A nanobody against a DUF497 protein

Our starting design is a nanobody that rests all three of its CDR loops on its target, a DUF497-containing protein from Alphaproteobacteria.

Here is the nanobody: QVKLQESGGGLVQPGGSLRLSCASSVPLTSFLLSGWYRQAPGKQRELVAGIQKYGETNYADSVKGRFTISRDDAKNTVFLQMNSLTTEDTAVYYCNAVQFKRKRLVEYWGQGTQVTVSS

And here is the target: MFLTEFEWDESKRLSNIDKHGIDFEDAIEVFLSPLIVAARSMGDEERHIAVGTAAGHVIAVVYTMRSGRCRVISARKARTNERKAYHAQVLGRHSSGTNGLEQG

Predicted structure:
């Protein structure tokens, strides 16, 4: 399913810029290019981590799905292990043009 | 009102080159992603190349190493340099761009330009 609708808490968007230097409005770019996705149950909600390129970096975006909308929770630069996993998955396939959610 | 206009298509022999241009009526920096798709007769439209706001590129496997996407923000134009063309590259090529507006991704498409690779 192609993600086209997004939402977030505005105060979280602003604090994410302050903490991580990444605007959620730029972070959603990760969904428009090759990415890897991990899904985890975290307490009483299910969260996903998308790792891909956006805002000039390899980033990790934490999100949930709510009624067909992607709710962005946080966005940060990818950690070393996340970057390695992303590059192994994406470069190992020589992928381009692959847009979608994938577990790596 | 975002408008995308392609140019540069035409007839070329196998092994030849073409450069496609996509002129945008708005700054390219307003797009999260811009790029090129193509559609050959009887086939589904497929991604050829994309370029993100900050310059990261991606390519379909079938064109990697032969095609180069680039952008000139001062001219509001995205380019596709196509080298080593084969008959398999014959298609209508469409410019595409994506904006984020009112919490929604909005796609825009050009009208397309024909590329024909033939002896």
């Amino acid at each position: 399913m192609f993600l086209t609708e997004f939402e977030w808490d505005e105060s979280k968007r602003l604090s994410n810029i302050d903490k991580h230097g990444i605007d959620f409005e730029d972070a959603i770019e990760v969904f428009l290019s090759p990415l890897i996705v991990a899904a985890r149950s975290m307490g009483d909600e299910e969260r996903h981590i998308a790792v891909g390129t956006a805002a000039g970096h390899v980033i990790a975006v934490v999100y949930t799905m709510r009624s067909g909308r992607c709710r962005v929770i946080s966005a940060r630069k990818a950690r070393t292990n996340e970057r390695k996993a992303y590059h192994a998955q994406v470069l190992g396939r020589h992928s381009s043009g692959t847009n979608g959610l994938e577990q790596g | 009102q975002v408008k995308l206009q392609e140019s540069g298509g035409g007839l070329v022999q196998p092994g030849g080159s073409l450069r496609l241009s996509c002129a945008s009526s708005v700054p390219l920096t307003s797009f999260l992603l811009s790029g090129w798709y193509r559609q050959a007769p009887g086939k589904q439209r497929e991604l050829v190349a994309g370029i993100q706001k900050y310059g990261e590129t991606n390519y379909a496997d079938s064109v990697k190493g032969r095609f180069t996407i680039s952008r000139d923000d001062a001219k509001n134009t995205v380019f596709l340099q196509m080298n080593s063309l084969t008959t398999e590259d014959t298609a209508v090529y469409y410019c595409n761009a994506v904006q984020f507006k009112r919490k929604r991704l909005v796609e825009y498409w050009g009208q397309g330009t024909q590329v024909t690779v033939s002896s």

Structures and outcomes alike are computed, not measured, with each effect inferred from how a model judges the interface. Numbering is sequential along each chain, not by an antibody scheme.

In CDR3, Lys103 and Leu105 make backbone hydrogen bonds to target Phe6 and Thr4, while Arg104 forms a salt bridge with target Glu5. Nearby, the binder's Phe100 lies against target Phe6, Trp8, Glu25 and Ile28. Two CDR1 leucines and binder Val98 gather around target Leu32. In CDR2, Gln52 hydrogen-bonds to target Ser33 and Thr53, and Lys53 pairs with target Asp26. Every substitution is in the binder, and each mutant is built from and compared with the best design so far, the incumbent.

(1) We begin with Leu33→Val, Glu56→Leu and Lys103→His, and predicted binding is weaker. His103 keeps the backbone bond to target Phe6 but leaves target Trp8 for Arg69. Val33 still touches target Leu32, and Leu56 adds target Gly56. The whole nanobody also shifts, and its Gln52 changes partners, so we cannot blame one substitution. The starting design stays.

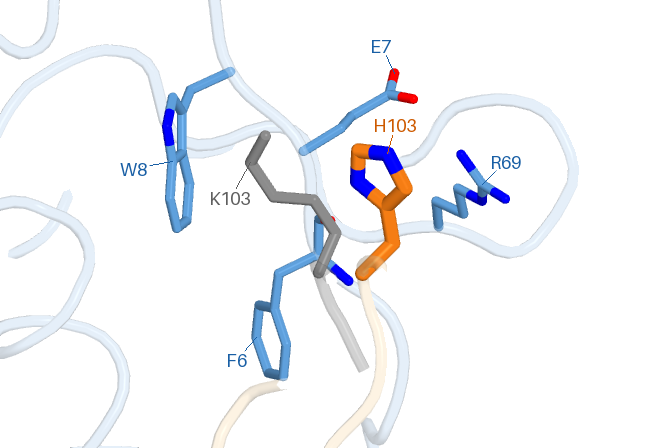
Lys103→His near target Phe6, Trp8 and Arg69, with the old side chain gray, the new one orange and target residues blue. Dashes in these pictures mark polar contacts in a single prediction; only those that persist from model to model count as bonds in the text.

(2) Leu33→Phe, Glu56→Ser and Asn58→Tyr together are predicted to be beneficial. The new rings at 33 and 58 meet the same target residues as before, Leu32 and Pro34, perhaps covering more of their nonpolar surface. Ser56 gives up target Thr53 and only grazes target Gly56, while binder Tyr54 moves onto target Asp26. All three substitutions pass into the new incumbent.

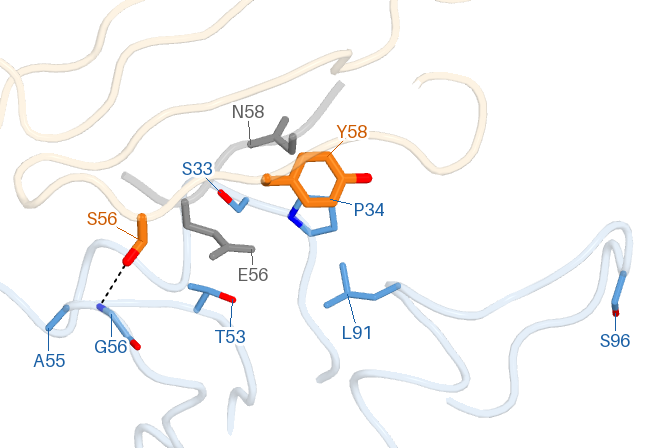
Asn58→Tyr and Glu56→Ser beside target Pro34, Thr53 and Gly56.

(3) With Phe33→Glu, Tyr54→Phe and Tyr58→Phe, the nanobody is less likely to bind, by the model. The contacts do not explain this, since the old ones persist and Glu33 even adds a hydrogen bond to target Ser33. One possibility is the cost of holding a charge against nonpolar target Leu32.

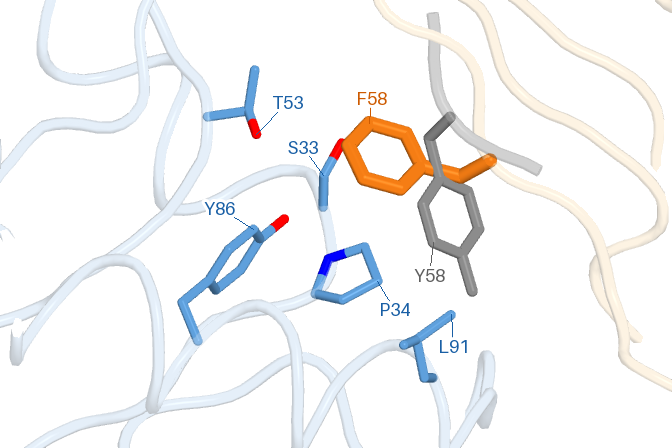
Tyr58→Phe with target Ser33 and Pro34.

(4) Next come Lys53→Ser, Tyr58→Asn and Glu107→Asp, a combination expected to hurt. Ser53 gains a hydrogen bond to target Glu29 and Asn58 stays on target Pro34, but the shorter Asp107 lets go of target Met1. Removing a positive charge near the target's acidic Asp26 and Glu29 may also matter. We keep mutant 2.

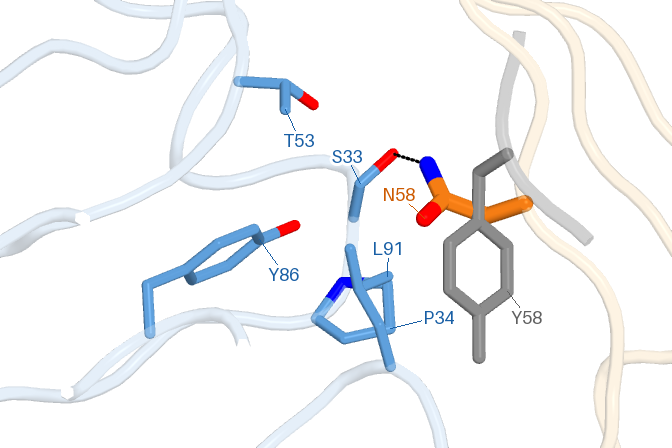
Tyr58→Asn near target Ser33, Pro34 and Thr53.

(5) Phe100→Tyr, Lys103→Asp and Leu105→Ala are jointly predicted to be strongly deleterious. The model cannot place this mutant reliably, so we reason from the old contacts. All three original side chains lean on target Phe6. Adding a hydroxyl, reversing a charge and trimming a leucine plausibly spoil the fit around that ring.

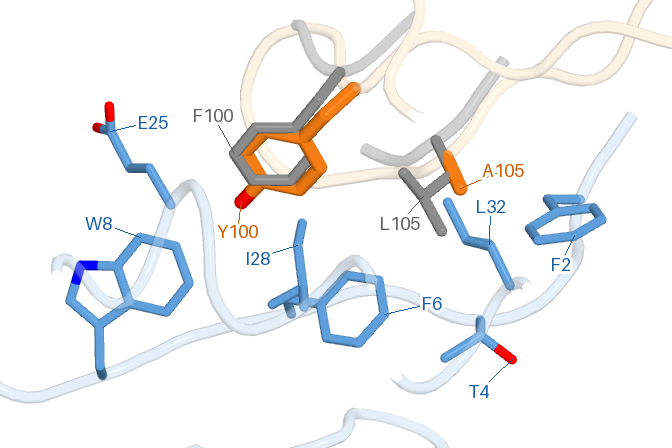
Phe100→Tyr and Leu105→Ala among target Thr4, Phe6, Trp8 and Ile28.

(6) For Phe33→Ser, Tyr54→Asn and Phe100→Met, predicted binding is much weaker. Met100 holds target Ile28 but loses the target's aromatic pair, Phe6 and Trp8. Asn54 only brushes the surface, and Ser33 offers target Leu32 a far smaller side chain. New hydrogen bonds appear elsewhere, but they seem not to repay the lost nonpolar contact.

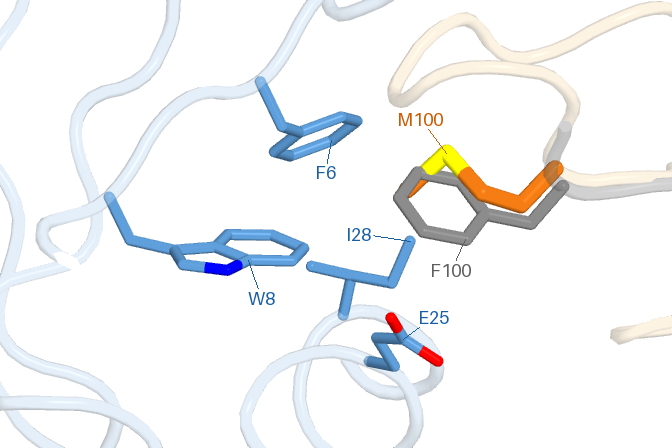
Phe100→Met with target Phe6, Trp8 and Ile28.

(7) Now take Tyr54→Lys, Leu105→Lys and Glu107→His, which are expected to hurt badly. No dependable arrangement of the complex emerges. In the incumbent, Leu105 sits among target Met1, Thr4 and Phe6. A lysine there would have to shed water in largely nonpolar surroundings, a likely cost, though the other substitutions may contribute.

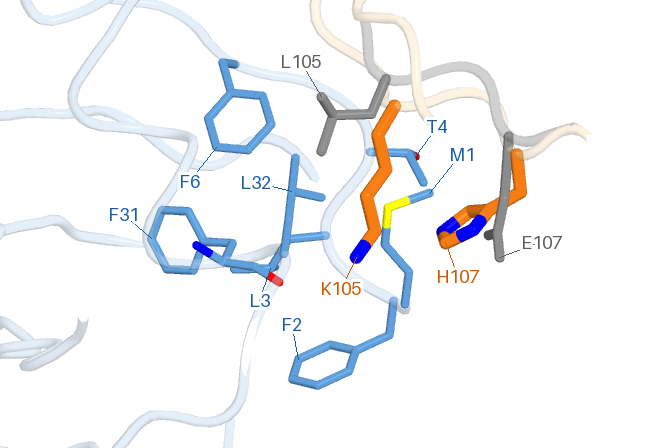
Leu105→Lys and Glu107→His, laid onto the incumbent's pose, beside target Met1, Thr4 and Phe6.

(8) The set Tyr58→Arg, Leu105→Pro and Glu107→Asp is predicted to be very harmful. Its placement is too uncertain to give new contacts, but chemistry offers a suspect. Leu105 pairs its backbone with that of target Thr4, whereas proline lacks an amide hydrogen and restricts the chain, making it poorly suited to such strand-like pairing.

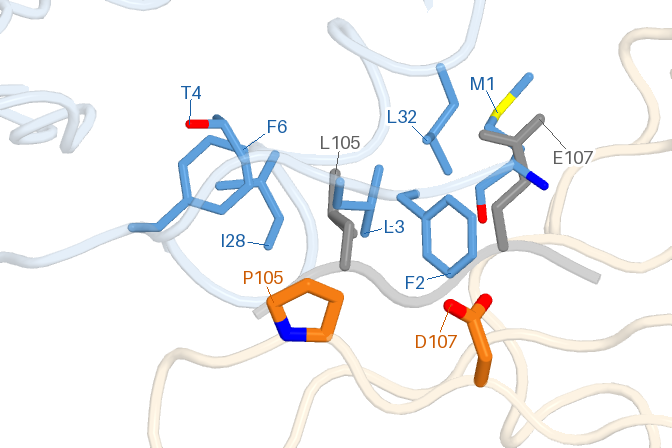
Leu105→Pro and Glu107→Asp near target Met1, Thr4 and Phe6.

(9) Ser56→Gly and Phe100→Val make the nanobody far less likely to bind, by the model. Position 56 loses only a glancing touch. Val100, like the methionine before it, keeps target Ile28 while losing target Phe6 and Trp8. This recurring loss suggests that position 100 needs to reach beyond the isoleucine.

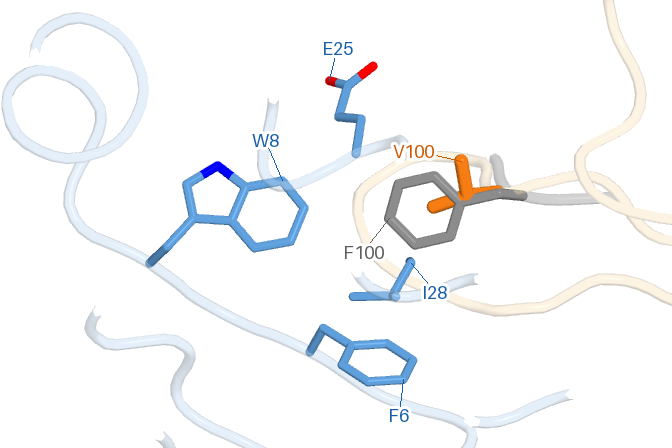
Phe100→Val beside target Phe6, Trp8 and Ile28.

(10) With Phe33→Tyr, Tyr54→Asn and Ser56→Arg, the predicted effect is strongly deleterious. The model settles on no clear binding position, so the cause stays open. Candidates include a hydroxyl beside target Leu32, the loss of a ring on target Asp26, and a bulky arginine near target Gly56.

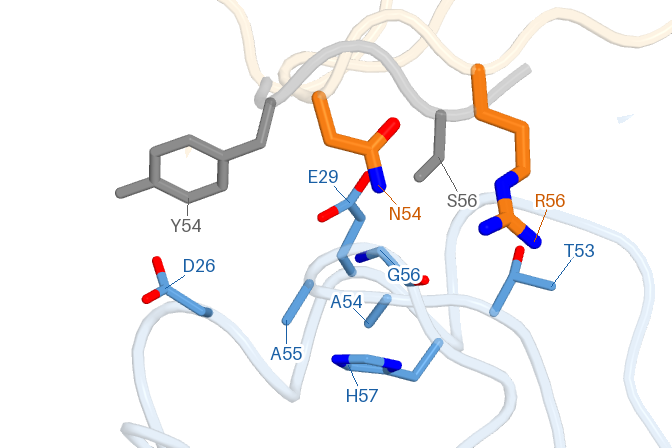
Ser56→Arg and Tyr54→Asn with target Asp26, Thr53 and Gly56.

(11) We turn to Leu32→Asn, Val98→Ile and Phe100→Leu, which are expected to help. Asn32 gives up target Ile28 and Leu32 but hydrogen-bonds to target Glu29, a natural partner for its amide. Ile98 brings an extra carbon to target Leu32. Leu100 loses target Trp8 yet touches target Phe6, Glu25 and Ile28. Set beside methionine and valine, this suggests that reaching Phe6 matters more than being aromatic. The trio is carried forward in the new incumbent.

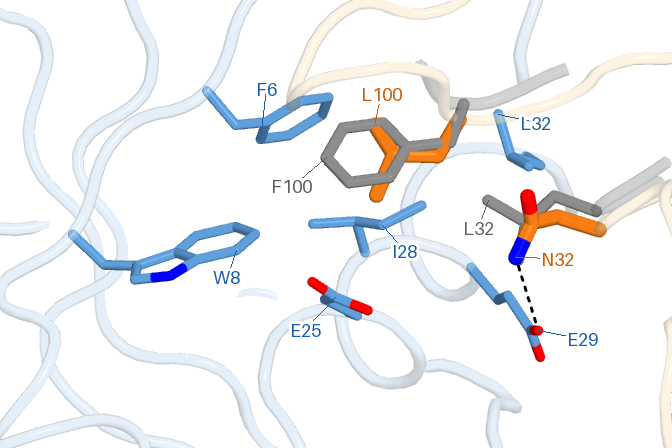
Phe100→Leu and Leu32→Asn among target Phe6, Glu25, Ile28 and Glu29.

(12) After Phe33→Ser, Arg104→Leu and Leu105→Met, predicted binding is far weaker. Leu104 still touches target Glu5 but cannot form the salt bridge. Ser33 trades nonpolar contact with target Leu32 for a hydrogen bond to its backbone, while Met105 preserves the pairing with target Thr4. The nanobody moves as well, and its Asn32 loses target Glu29, so several losses may add up.

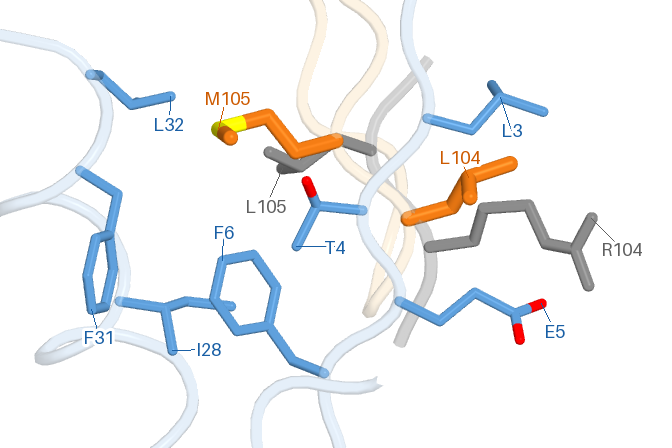
Leu105→Met and Arg104→Leu along target Leu3, Thr4, Glu5 and Phe6.

(13) Asn32→Phe, Phe33→Leu and Arg104→Lys are predicted to be very harmful as a group. Lys104 retains the salt bridge with target Glu5, which turns suspicion toward CDR1. There Phe32 abandons target Glu29 for Ile28 and Leu32, and Leu33 scarcely reaches target Leu32. The binder sits differently, and its Gln52 loses hydrogen bonds to target Glu29 and Thr53.

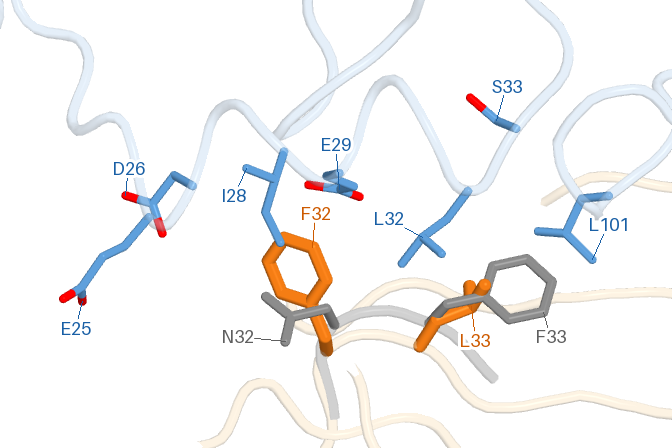
Asn32→Phe and Phe33→Leu near target Ile28, Glu29 and Leu32.

(14) Consider Tyr54→Trp, Ile98→Leu and Leu100→Pro. By the model, this mutant is much less likely to bind, and it has no trustworthy structure to inspect. Proline may distort CDR3 and vacate the patch at target Phe6 and Ile28. Tryptophan also removes the tyrosine hydroxyl, the probable source of the incumbent's hydrogen bond to target Asp26.

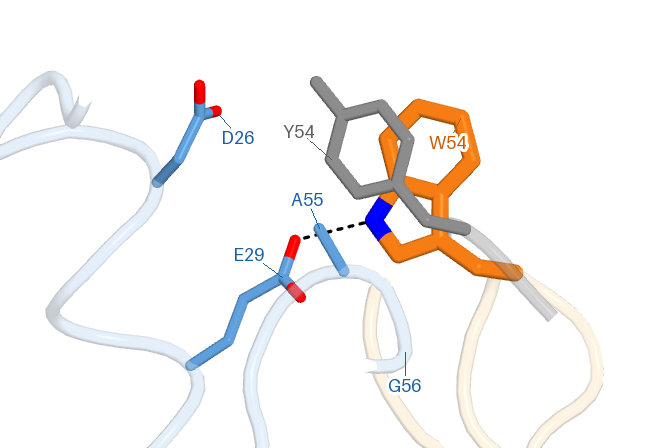
Tyr54→Trp beside target Asp26, Glu29 and Ala55.

(15) For Lys53→Arg and Tyr58→Asn, predicted binding is stronger. The incumbent's lysine only skims target Asp26, whereas arginine, with its longer reach and broad charged group, forms a salt bridge there. Asn58 stays on target Pro34, and binder Ser56 picks up target Thr53. Since Asn58 also appears in the less favored mutant 4, the salt bridge is the likelier explanation, though it is not tested alone. This mutant becomes the incumbent.

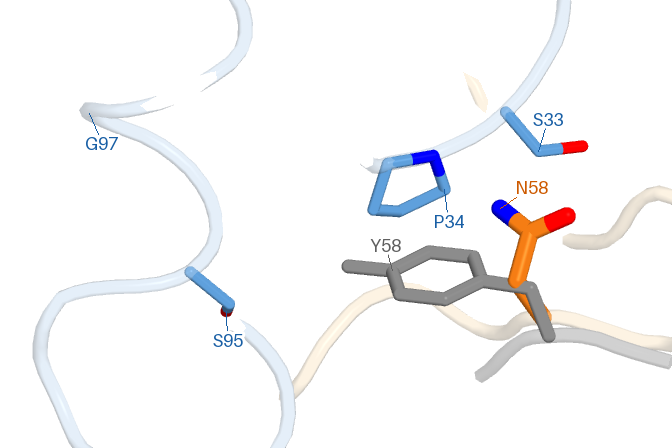
Tyr58→Asn with target Ser33 and Pro34.

(16) Gln52→Thr, Tyr54→Met and Asn58→Thr are expected to hurt considerably. Gln52 ties together target Glu29, Ser33 and Thr53 through hydrogen bonds, and the shorter threonine makes none of them. Met54 keeps target Ala55 but loses target Asp26, while Thr58 remains on target Pro34. The missing polar network is the most plausible cause.

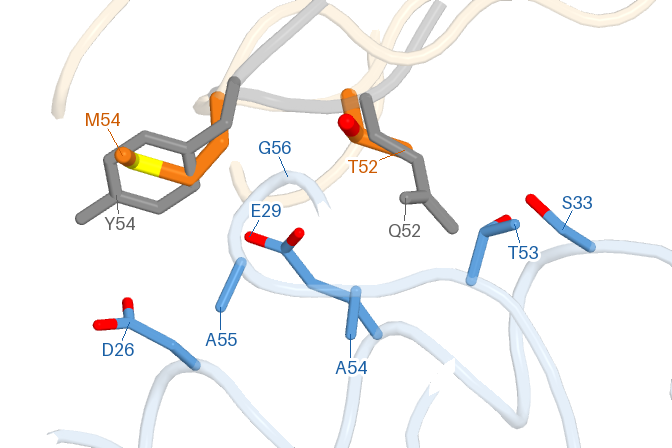
Gln52→Thr and Tyr54→Met among target Asp26, Glu29, Ser33 and Thr53.

(17) Combining Arg53→Tyr, Ile98→Tyr and Leu105→Phe is predicted to be highly deleterious. Tyr53 forfeits the salt bridge to target Asp26. Tyr98 still meets target Leu32 and Phe105 keeps its backbone bond to target Thr4, but binder Leu100 loses target Phe6, perhaps crowded out by the larger rings. The incumbent stands.

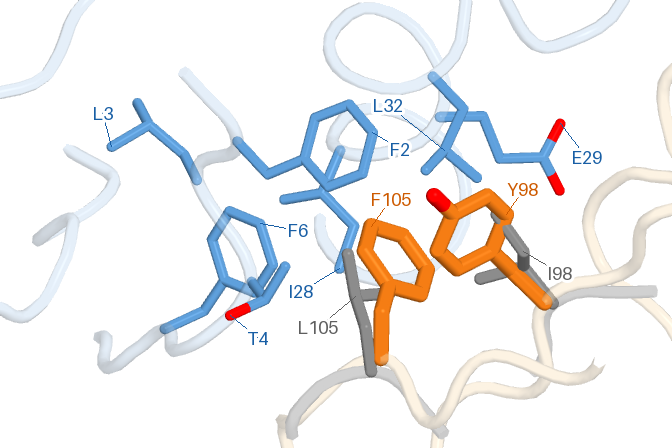
Leu105→Phe and Ile98→Tyr near target Thr4, Phe6, Ile28 and Leu32.

The best design overall is mutant 15, with a confidently modelled interface and far stronger predicted binding than the start. It carries Leu32→Asn, Leu33→Phe, Lys53→Arg, Glu56→Ser, Val98→Ile and Phe100→Leu, with position 58 back at its original asparagine.

Its sequence is: QVKLQESGGGLVQPGGSLRLSCASSVPLTSFNFSGWYRQAPGKQRELVAGIQRYGSTNYADSVKGRFTISRDDAKNTVFLQMNSLTTEDTAVYYCNAIQLKRKRLVEYWGQGTQVTVSS

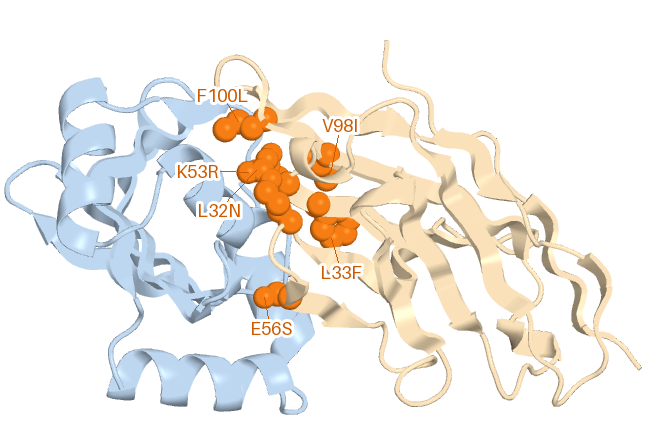
The whole final complex, with the target pale blue, the binder pale orange and side chains that differ from the start as orange spheres.

So what does this target want? Because substitutions arrive in groups, the preferences at single positions are inferences. In CDR3, the predictions favor backbone pairing from positions 103 and 105 to target Phe6 and Thr4, with a positive residue at 104 facing target Glu5. They favor well-fitting nonpolar side chains alongside: leucine at 105, leucine or phenylalanine at 100 spanning target Phe6 and Ile28, and binder Ile98 and Phe33 over target Leu32.

Around the target's acidic helix, the predictions favor polar partners: binder Asn32 for target Glu29, binder Arg53 and Tyr54 for target Asp26, and binder Gln52 linking target Glu29, Ser33 and Thr53. Position 58 accepts asparagine or tyrosine. On this evidence, avoid proline in the CDR3 contact stretch, charged or very small residues at 33 and 105, a shortened side chain at 52, and anything that pulls position 100 away from target Phe6.